Q: How does a nanobody hold a patch that is greasy at its center, charged along its edges, and flanked by a loop offering polar backbone? Large nonpolar side chains suit the center, but the rim asks for charge and hydrogen bonding. The target is a HIT family protein from Bacteria candidate phyla, one of a family named for its histidine triad motif. The structures and every gain or loss in binding discussed here are computed predictions, not measurements. Residues are numbered sequentially along each chain.
Target sequence: MDDCIFCKIANGNILAKKIYENEYVYAFLDASPKGKGHTLVIPKAHFENIYDVNEKVLCDIYTVVKKLSIHLKKKLNCGGITIVQNNEEIGGQSVFHLHVHILPKYEVEENDYDMDELWKLLSIEEL
Starting nanobody sequence: QVQLQESGGGTVQPGGSLKLSCSAAPEISSSLSIMGWFRQAPGQEREFVAGIWIGYNAPYYADSVKGRFTISRDNAMNAVYLQMNSVKAEDTAVYYCAARTGGILSFREKYYAYWGQGTQVTVSS

The two are predicted to dock like this:
């Protein structure tokens, strides 16, 4: 969709801090993160949320979510990972393009970090 | 207290240029997710003009102004600008700055939490 920011990010029209991509999936750091390492995983094709995505694409997304969660936990040495996928405004959906949040969690808040250094640390070509 | 303050409105000739400014109060400026401009001519519905996804510094424009107007942000300042070039009579309206904090990144009018008082732009010979 012309007004979908995540479509524009996935096709390179808007610059984002890309962590990983493959043919069908794009992953990047959230620009307004809830915490250190907050990562978004999206299909490159436009699906609004869980209701209109097909199962093949859904599996592609969650395969990447799984691999990235392991990668992030190792690189960040976080205590745990929360995975969230919200549907509709009341369900907490913020962008109307299907996205999965990977939220690293720490026993003590991690507030003092540089996003460019974090991006460099986390970016990976192959999972 | 005033959360958004517009300035820069006035009278301009057709084909001319005008620059609008919108300042966000410091209390909300660090948490803004989108900012934009709407306009309303007398007797008309308020319509979207241009917006910016703050976290990505990326603009989006209504078709009617694409190529003529430019939205920009000073990253060091709490301000967003609308450069209006090649203005037409149909650009005459009250222009409202609007903004949202939080996560929703849609430019639809209902998602904006903060609105300025408006600034008049009149395109007149």
Where do these two chains meet?

A: The target's greasy center is I5, I9, I14, F28 and A31. D2, D3, K8 and E89 supply charge around it, and the loop from Q93 to H97 lies alongside. In the starting model, CDR2 of the binder covers the center: W53 lies against D3, I5, K8 and I14, Y56 against I5, I9, I14, F28 and A31, A58 against I14, and Y60 against D3. From CDR3, I104 meets E89 and S94, Y111 meets E89 and F96, and L105 touches V95 while its backbone hydrogen-bonds to the backbone of S94.

Q: Consider S30D+I34V in CDR1. Neither S30 nor I34 has a steady contact with the target. Does the pair matter?

A: It is predicted to be advantageous, so D30 and V34 are carried forward in the new incumbent. Neither new residue touches the target. Elsewhere in the binder, F48 and Y60 now reach the target's M1 and S106 hydrogen-bonds to D3, while I104 lets go of E89. The effect looks indirect, and the contacts don't show how it arises.

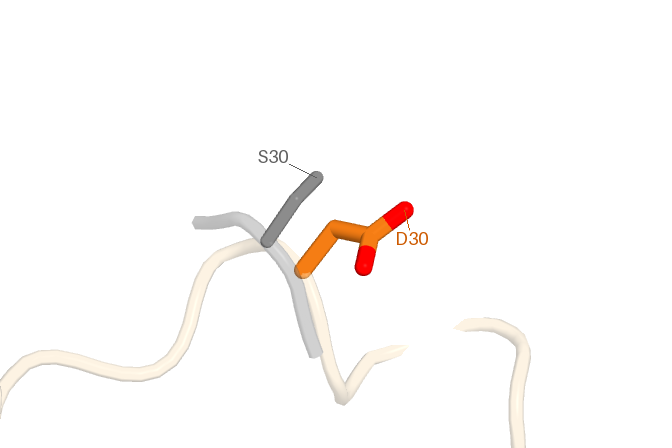
Close-up of S30D, where the old side chain would be gray, the new one orange and target residues blue, though no target residue is close enough to be drawn. Here and below, any dashes link polar atoms that lie close in one sampled model; the description keeps to bonds found in a majority of the models.

Q: What about I104Y+S106H in CDR3? In the incumbent, I104 rests on the target's S94 and F96, and S106 hydrogen-bonds to D3.

A: The double mutant underperforms the incumbent by a wide margin in silico, and the incumbent stays. The model finds no placement it trusts, so no new contacts can be read. The old contacts don't explain the failure, since tyrosine could plausibly suit F96 and histidine can also hydrogen-bond. Nor can the blame be divided.

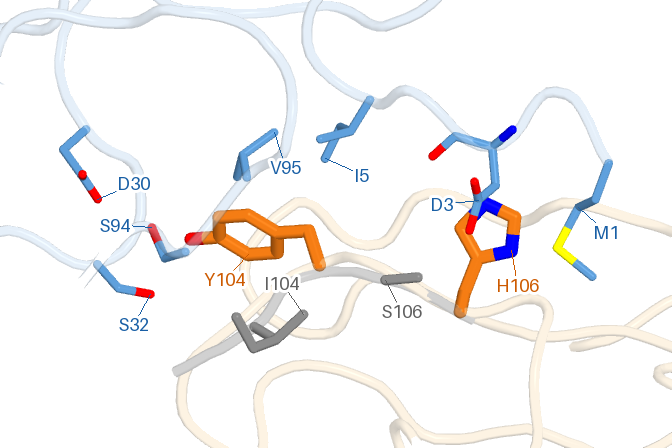
Close-up of I104Y and S106H, laid onto the earlier design's pose, with target residues including D3, S94 and V95.

Q: Now W53D+F107L. The CDR2 residue W53 covers the target's D3, I5, K8 and I14, and F107 in CDR3 uses its backbone to hydrogen-bond to D3.

A: This pair is computed to be highly unfavorable, and the incumbent is kept. The predicted pose is too uncertain to assign contacts. A likely contributor is that a short, charged aspartate cannot cover I5 and I14 as tryptophan does, though F107L came along and may share the blame.

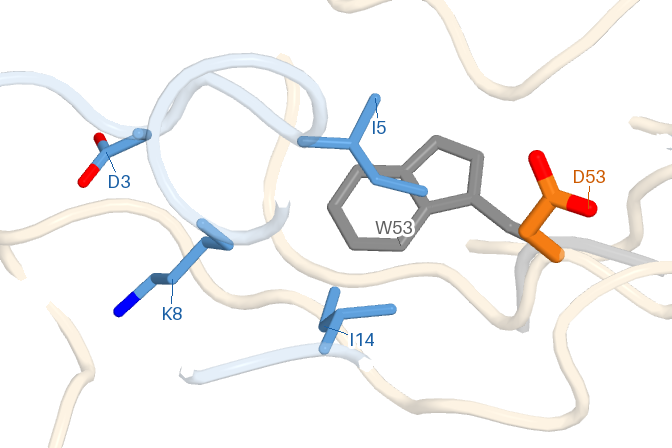
Close-up of W53D with the target's D3, I5, K8 and I14.

Q: And Y60W+F107T? Y60, in CDR2, lies against the target's M1, D2, D3 and K8, and its side chain hydrogen-bonds to the backbone of D2. F107 still has its backbone bond to D3.

A: The mutant is predicted to be strongly damaging, so neither mutation is adopted. Again no reliable pose emerges. Tryptophan keeps a large aromatic surface but lacks tyrosine's hydroxyl, which may cost the polar contact at D2. F107T could equally be responsible.

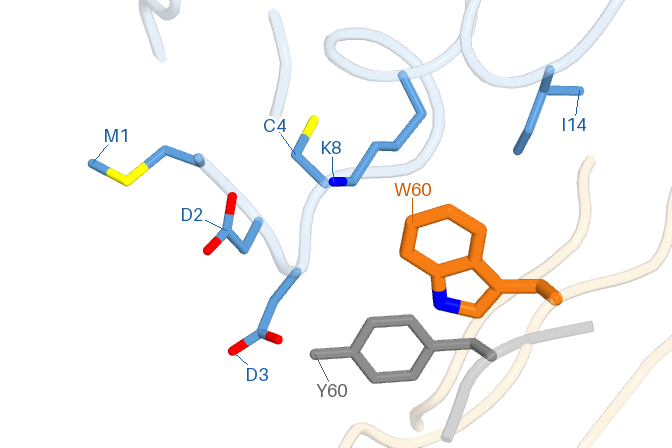
Close-up of Y60W with target residues including M1, D2, D3 and K8.

Q: F107Y alone is a smaller step: the same ring plus a hydroxyl. The old residue's listed contact is the backbone hydrogen bond to the target's D3. What happens?

A: In silico it falls far behind the incumbent, which remains in place. The model cannot settle the mutant on the target. Because the old contact runs through the backbone, it doesn't explain why one added hydroxyl should cost so much.

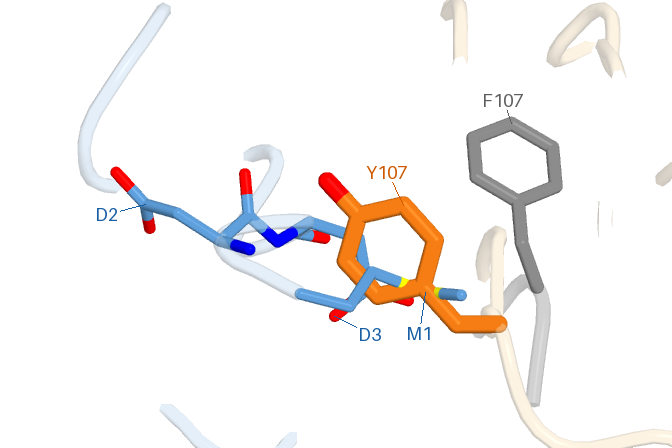
Close-up of F107Y, laid onto the earlier design's pose, with the target's M1, D2 and D3.

Q: Y60N, also alone, puts a small amide where the tyrosine touches M1, D2, D3 and K8 and hydrogen-bonds to the backbone of D2. Is polarity enough there?

A: Apparently not: the mutation is computed to be very unfavorable, and Y60 stays. Here the new contacts are visible. N60 keeps a hydrogen bond to the backbone of D2 and adds one to K8, and I104 regains E89. But the packing at position 60 is gone, as are F48's contact with M1 and the bonds from S106 and F107 to D3. The inference is that hydrogen bonds alone don't replace tyrosine's broad surface.

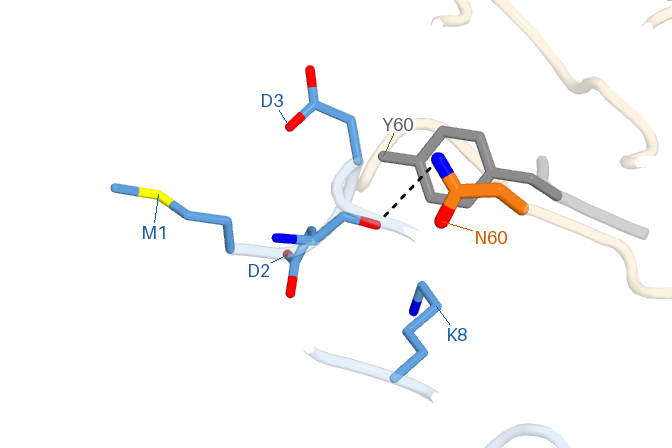
Close-up of Y60N with the target's M1, D2, D3 and K8.

Q: Take G55E+L105F. G55, in CDR2, only grazes the target's A31. L105, in CDR3, touches V95 and pairs backbone to backbone with S94.

A: The double mutant is predicted to be severely damaging, leaving the incumbent unchanged. No dependable pose is available. One mutation adds a negative charge and the other swaps one greasy side chain for a larger one, but the contacts don't say which does the harm.

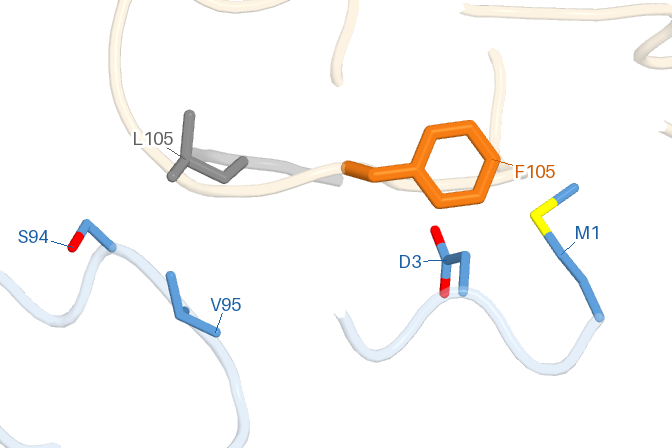
Close-up of L105F, laid onto the earlier design's pose, with the target's M1, D3, S94 and V95.

Q: I104Y+F107K changes two CDR3 positions: I104, which rests on the target's S94 and F96, and F107, with its backbone bond to D3. Could a lysine near D3 help?

A: The prediction says otherwise: this mutant underperforms heavily in silico and is set aside. Its position on the target is unresolved, so there is no sign of whether K107 ever meets D3. The contacts leave the result unexplained, and the two mutations cannot be separated.

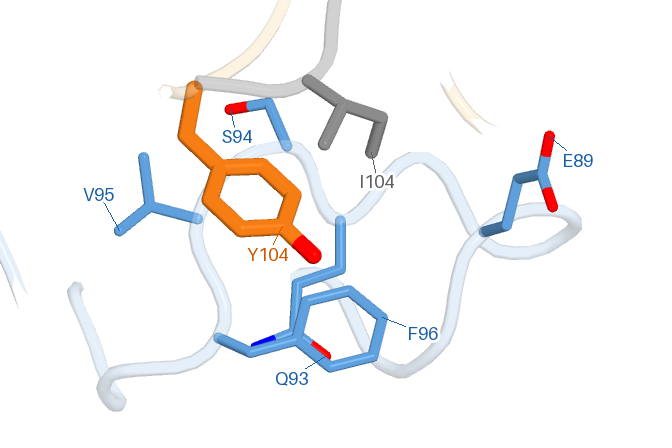
Close-up of I104Y with target residues including E89, S94, V95 and F96.

Q: How about G103T+L105N, also in CDR3? G103 sits at the edge of contact with the target's S94, while L105 holds V95 and the backbone of S94.

A: The pair is computed to be strongly unfavorable, and both original residues are retained. The model gives no pose worth reading. Asparagine is a poor polar substitute for leucine against V95, which may be part of the cause, but G103T is not ruled out.

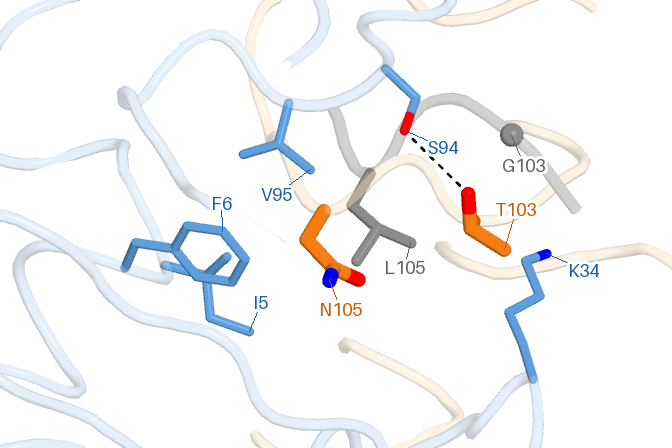
Close-up of L105N and G103T with target residues including I5, F6, S94 and V95.

Q: S106Y by itself replaces a small CDR3 residue that hydrogen-bonds to the target's D3 with a large aromatic one. How does it fare?

A: It is predicted to be greatly damaging, so S106 stays in the incumbent. The mutant has no convincing placement. The simplest inference is size: this loop, as it stands in the incumbent, may not have room for so much larger a side chain.

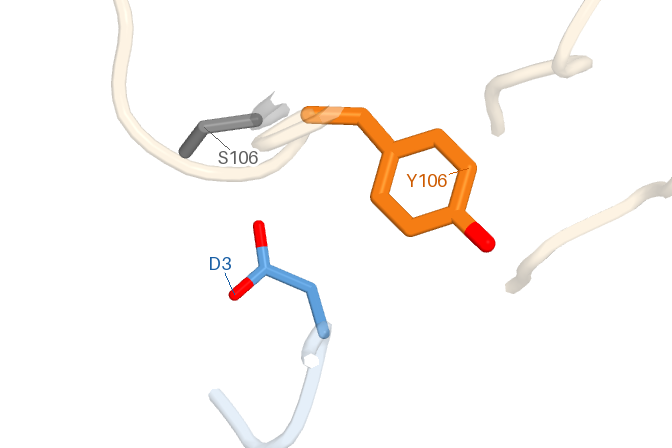
Close-up of S106Y, laid onto the earlier design's pose, with the target's D3.

Q: W53R+S106R brings in two positive charges. W53 covers the target's D3, I5, K8 and I14, and S106 bonds to D3. Does the acid welcome them?

A: Not in the model, where the mutant trails the incumbent badly and is dropped. No trustworthy contacts are predicted. Arginine at position 53 puts charge against greasy I5 and I14 and beside the like-charged K8, a plausible problem, although S106R may contribute.

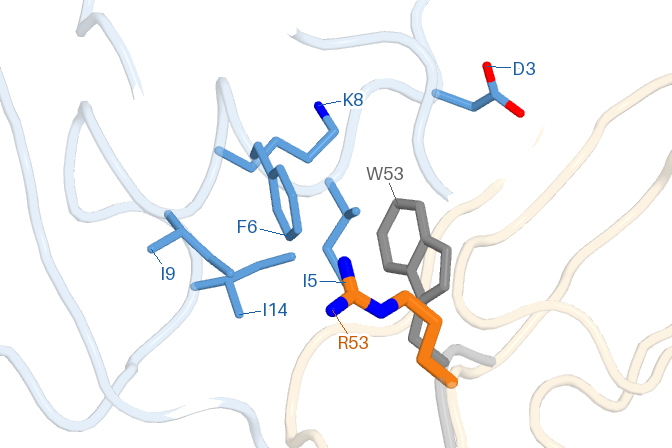
Close-up of W53R, laid onto the earlier design's pose, with target residues including D3, I5, K8 and I14.

Q: Y112L lies in CDR3, but Y112 has no steady contact with the target. Does replacing it change anything?

A: It outperforms the incumbent in silico, and L112 is carried forward. L112 doesn't touch the target either. The gains are elsewhere: I104 meets E89 again, and R108 forms a salt bridge with D3 and hydrogen-bonds to the backbone of M1. That new pairing of opposite charges may account for the improvement.

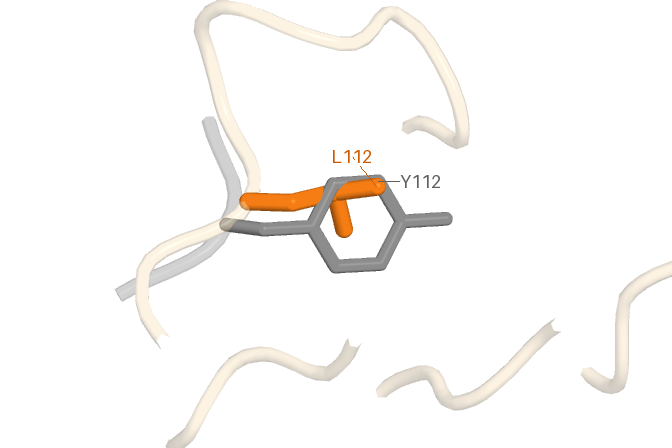
Close-up of Y112L, with no target residue close enough to be drawn.

Q: Y56S+S106A trims two residues. Y56, in CDR2, sits on the target's I5, I9, I14 and A31, and S106 hydrogen-bonds to D3.

A: Trimming them is predicted to be highly damaging, and the incumbent holds. The model loses confidence in where the binder sits. Serine is too small and polar to cover that greasy patch as tyrosine does, a likely factor, but S106A also removes a hydroxyl near D3.

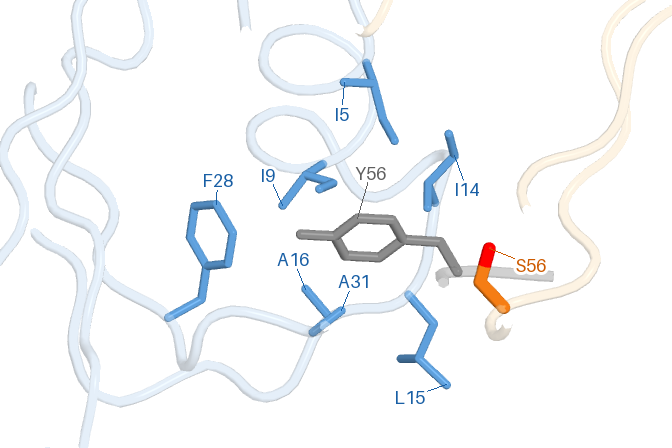
Close-up of Y56S, laid onto the earlier design's pose, with target residues including I5, I9, I14, F28 and A31.

Q: What of W53Y+Y56V, with both changes in CDR2? W53 covers D3, I5, K8 and I14 on the target, and Y56 covers I5, I9, I14 and A31.

A: The mutant is computed to be far less favorable than the incumbent, so W53 and Y56 remain. No pose is settled enough to list contacts. Both replacements are smaller, which suggests lost coverage of the greasy center, but the shares of the loss are unknown.

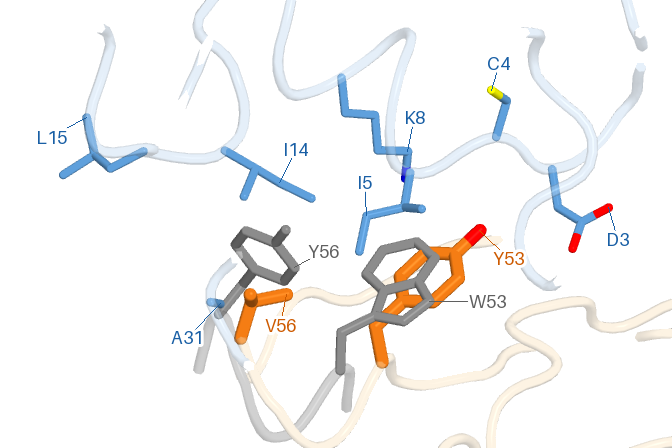
Close-up of Y56V and W53Y with target residues including D3, I5, K8, I14 and A31.

Q: M35V+W53Y pairs a CDR1 residue that has no steady target contact with the tryptophan that lies on D3, I5, K8 and I14. Can a tyrosine stand in here?

A: It underperforms by a large margin in silico, and the incumbent is unchanged. This time the contacts can be read: Y53 still touches I5 and I14 and hydrogen-bonds to the backbone of D3, but it no longer covers K8, and R108 loses its salt bridge with D3. Tyrosine's smaller surface is a reasonable suspect, with M35V as an unresolved partner.

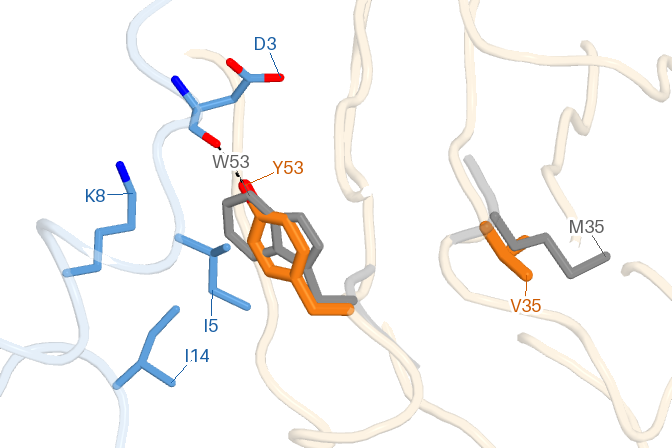
Close-up of W53Y and M35V with the target's D3, I5, K8 and I14.

Q: G55H+S106Y adds two rings. G55 only brushes the target's A31, and S106 hydrogen-bonds to D3. What does the prediction say?

A: The pair is predicted to be advantageous, and H55 and Y106 both enter the incumbent. H55 lies against A31 and S32. Y106 covers D3, V95 and F96, and its side chain hydrogen-bonds to the backbone of F96. In exchange, F48 loses M1, W53 loses D3, and Y60 loses its bond to the backbone of D2. The added aromatic contact probably outweighs those losses. S106Y alone failed earlier, but that was before Y112L, so either L112 or H55 may be what makes it acceptable.

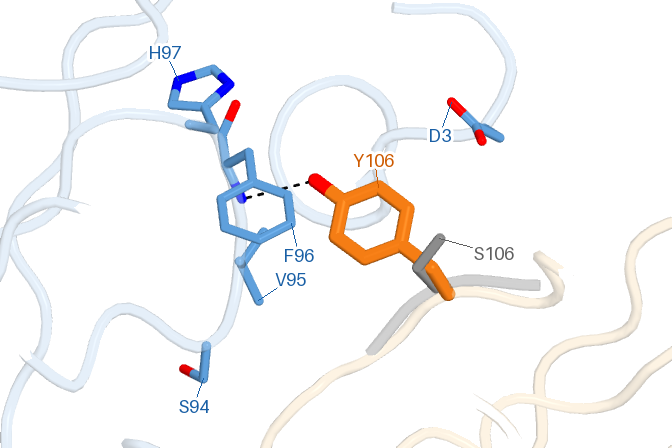
Close-up of S106Y with the target's D3, S94, V95, F96 and H97.

Q: Y56R stands alone. The tyrosine touches the target's I5, I9, I14 and A31. Would arginine's long chain do the same job?

A: The mutation is computed to be severely unfavorable, and Y56 is kept. The model cannot place the mutant reliably. A positive charge is a poor match for a patch of isoleucines and alanine, which is the likely reason.

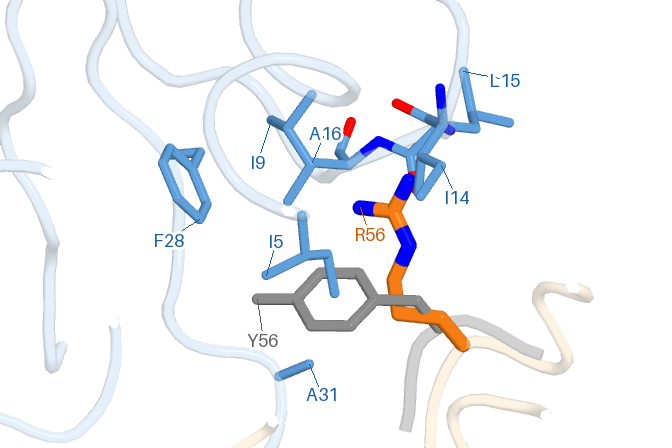
Close-up of Y56R, laid onto the earlier design's pose, with target residues including I5, I9, I14, F28 and A31.

Q: And R108P, in CDR3, where R108 forms a salt bridge with the target's D3?

A: It is predicted to be strongly damaging, so R108 remains. No confident contacts replace the old ones. Proline carries no charge and cannot form that salt bridge, which plausibly explains at least part of the loss.

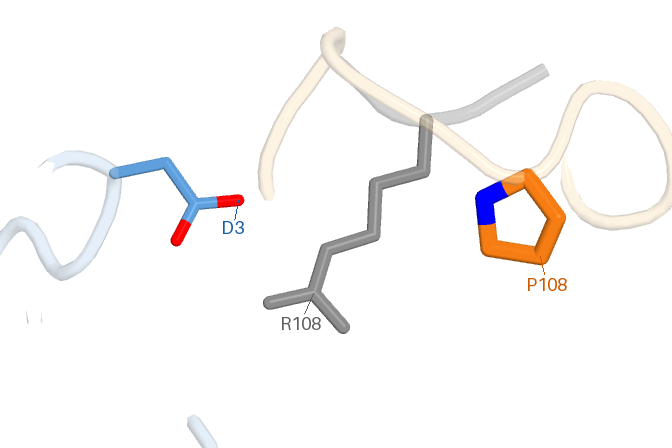
Close-up of R108P, laid onto the earlier design's pose, with the target's D3.

Q: Which design stands at the end, then?

A: The best is the incumbent carrying S30D, I34V, G55H, S106Y and Y112L, predicted to be far better than the starting nanobody.
Final nanobody sequence: QVQLQESGGGTVQPGGSLKLSCSAAPEISDSLSVMGWFRQAPGQEREFVAGIWIHYNAPYYADSVKGRFTISRDNAMNAVYLQMNSVKAEDTAVYYCAARTGGILYFREKYLAYWGQGTQVTVSS

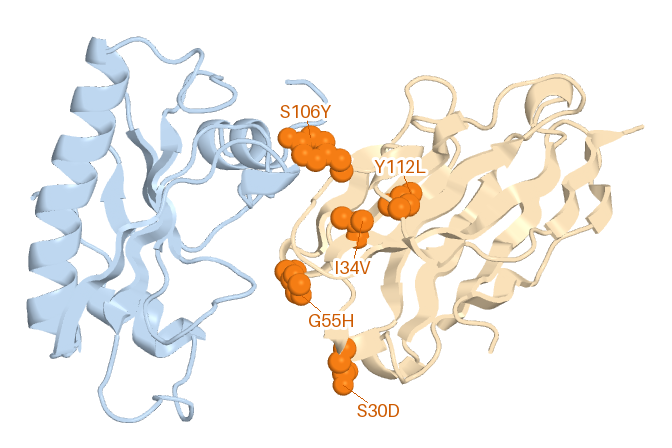
The whole final complex, with the target pale blue, the binder pale orange, and the side chains that differ from the start shown as orange spheres.

Q: What does this target want from a binder?

A: The predictions favor broad, mostly aromatic cover over the greasy center. Y56 is the clearest case: arginine alone fails there, and serine and valine fail in company. W53 points the same way, since aspartate, arginine and tyrosine all do badly, though always beside another mutation. At position 60, tyrosine's surface seems to matter as well as its hydrogen bonding, because asparagine keeps the bonds and still fails. Tryptophan fails there too, but only alongside F107T.

Along the target's loop, keep L105 for V95 and the backbone of S94. Phenylalanine and asparagine both fail there, each with a partner. I104 is best left alone, as tyrosine fails in both pairings. Tyrosine at position 106 can reach V95 and F96, but only in a suitable background, and histidine at position 55 is favored only together with it.

At the acidic edge, a positive charge at position 108 suits D3. That doesn't make every positive charge near D3 welcome, as the W53R+S106R and I104Y+F107K mutants show. F107 is also best kept, though its contacts don't explain why. A58 and Y111 touch the target but are untested. Finally, residues that never touch the target still count: S30D+I34V and Y112L are both predicted to help, apparently by shifting contacts elsewhere.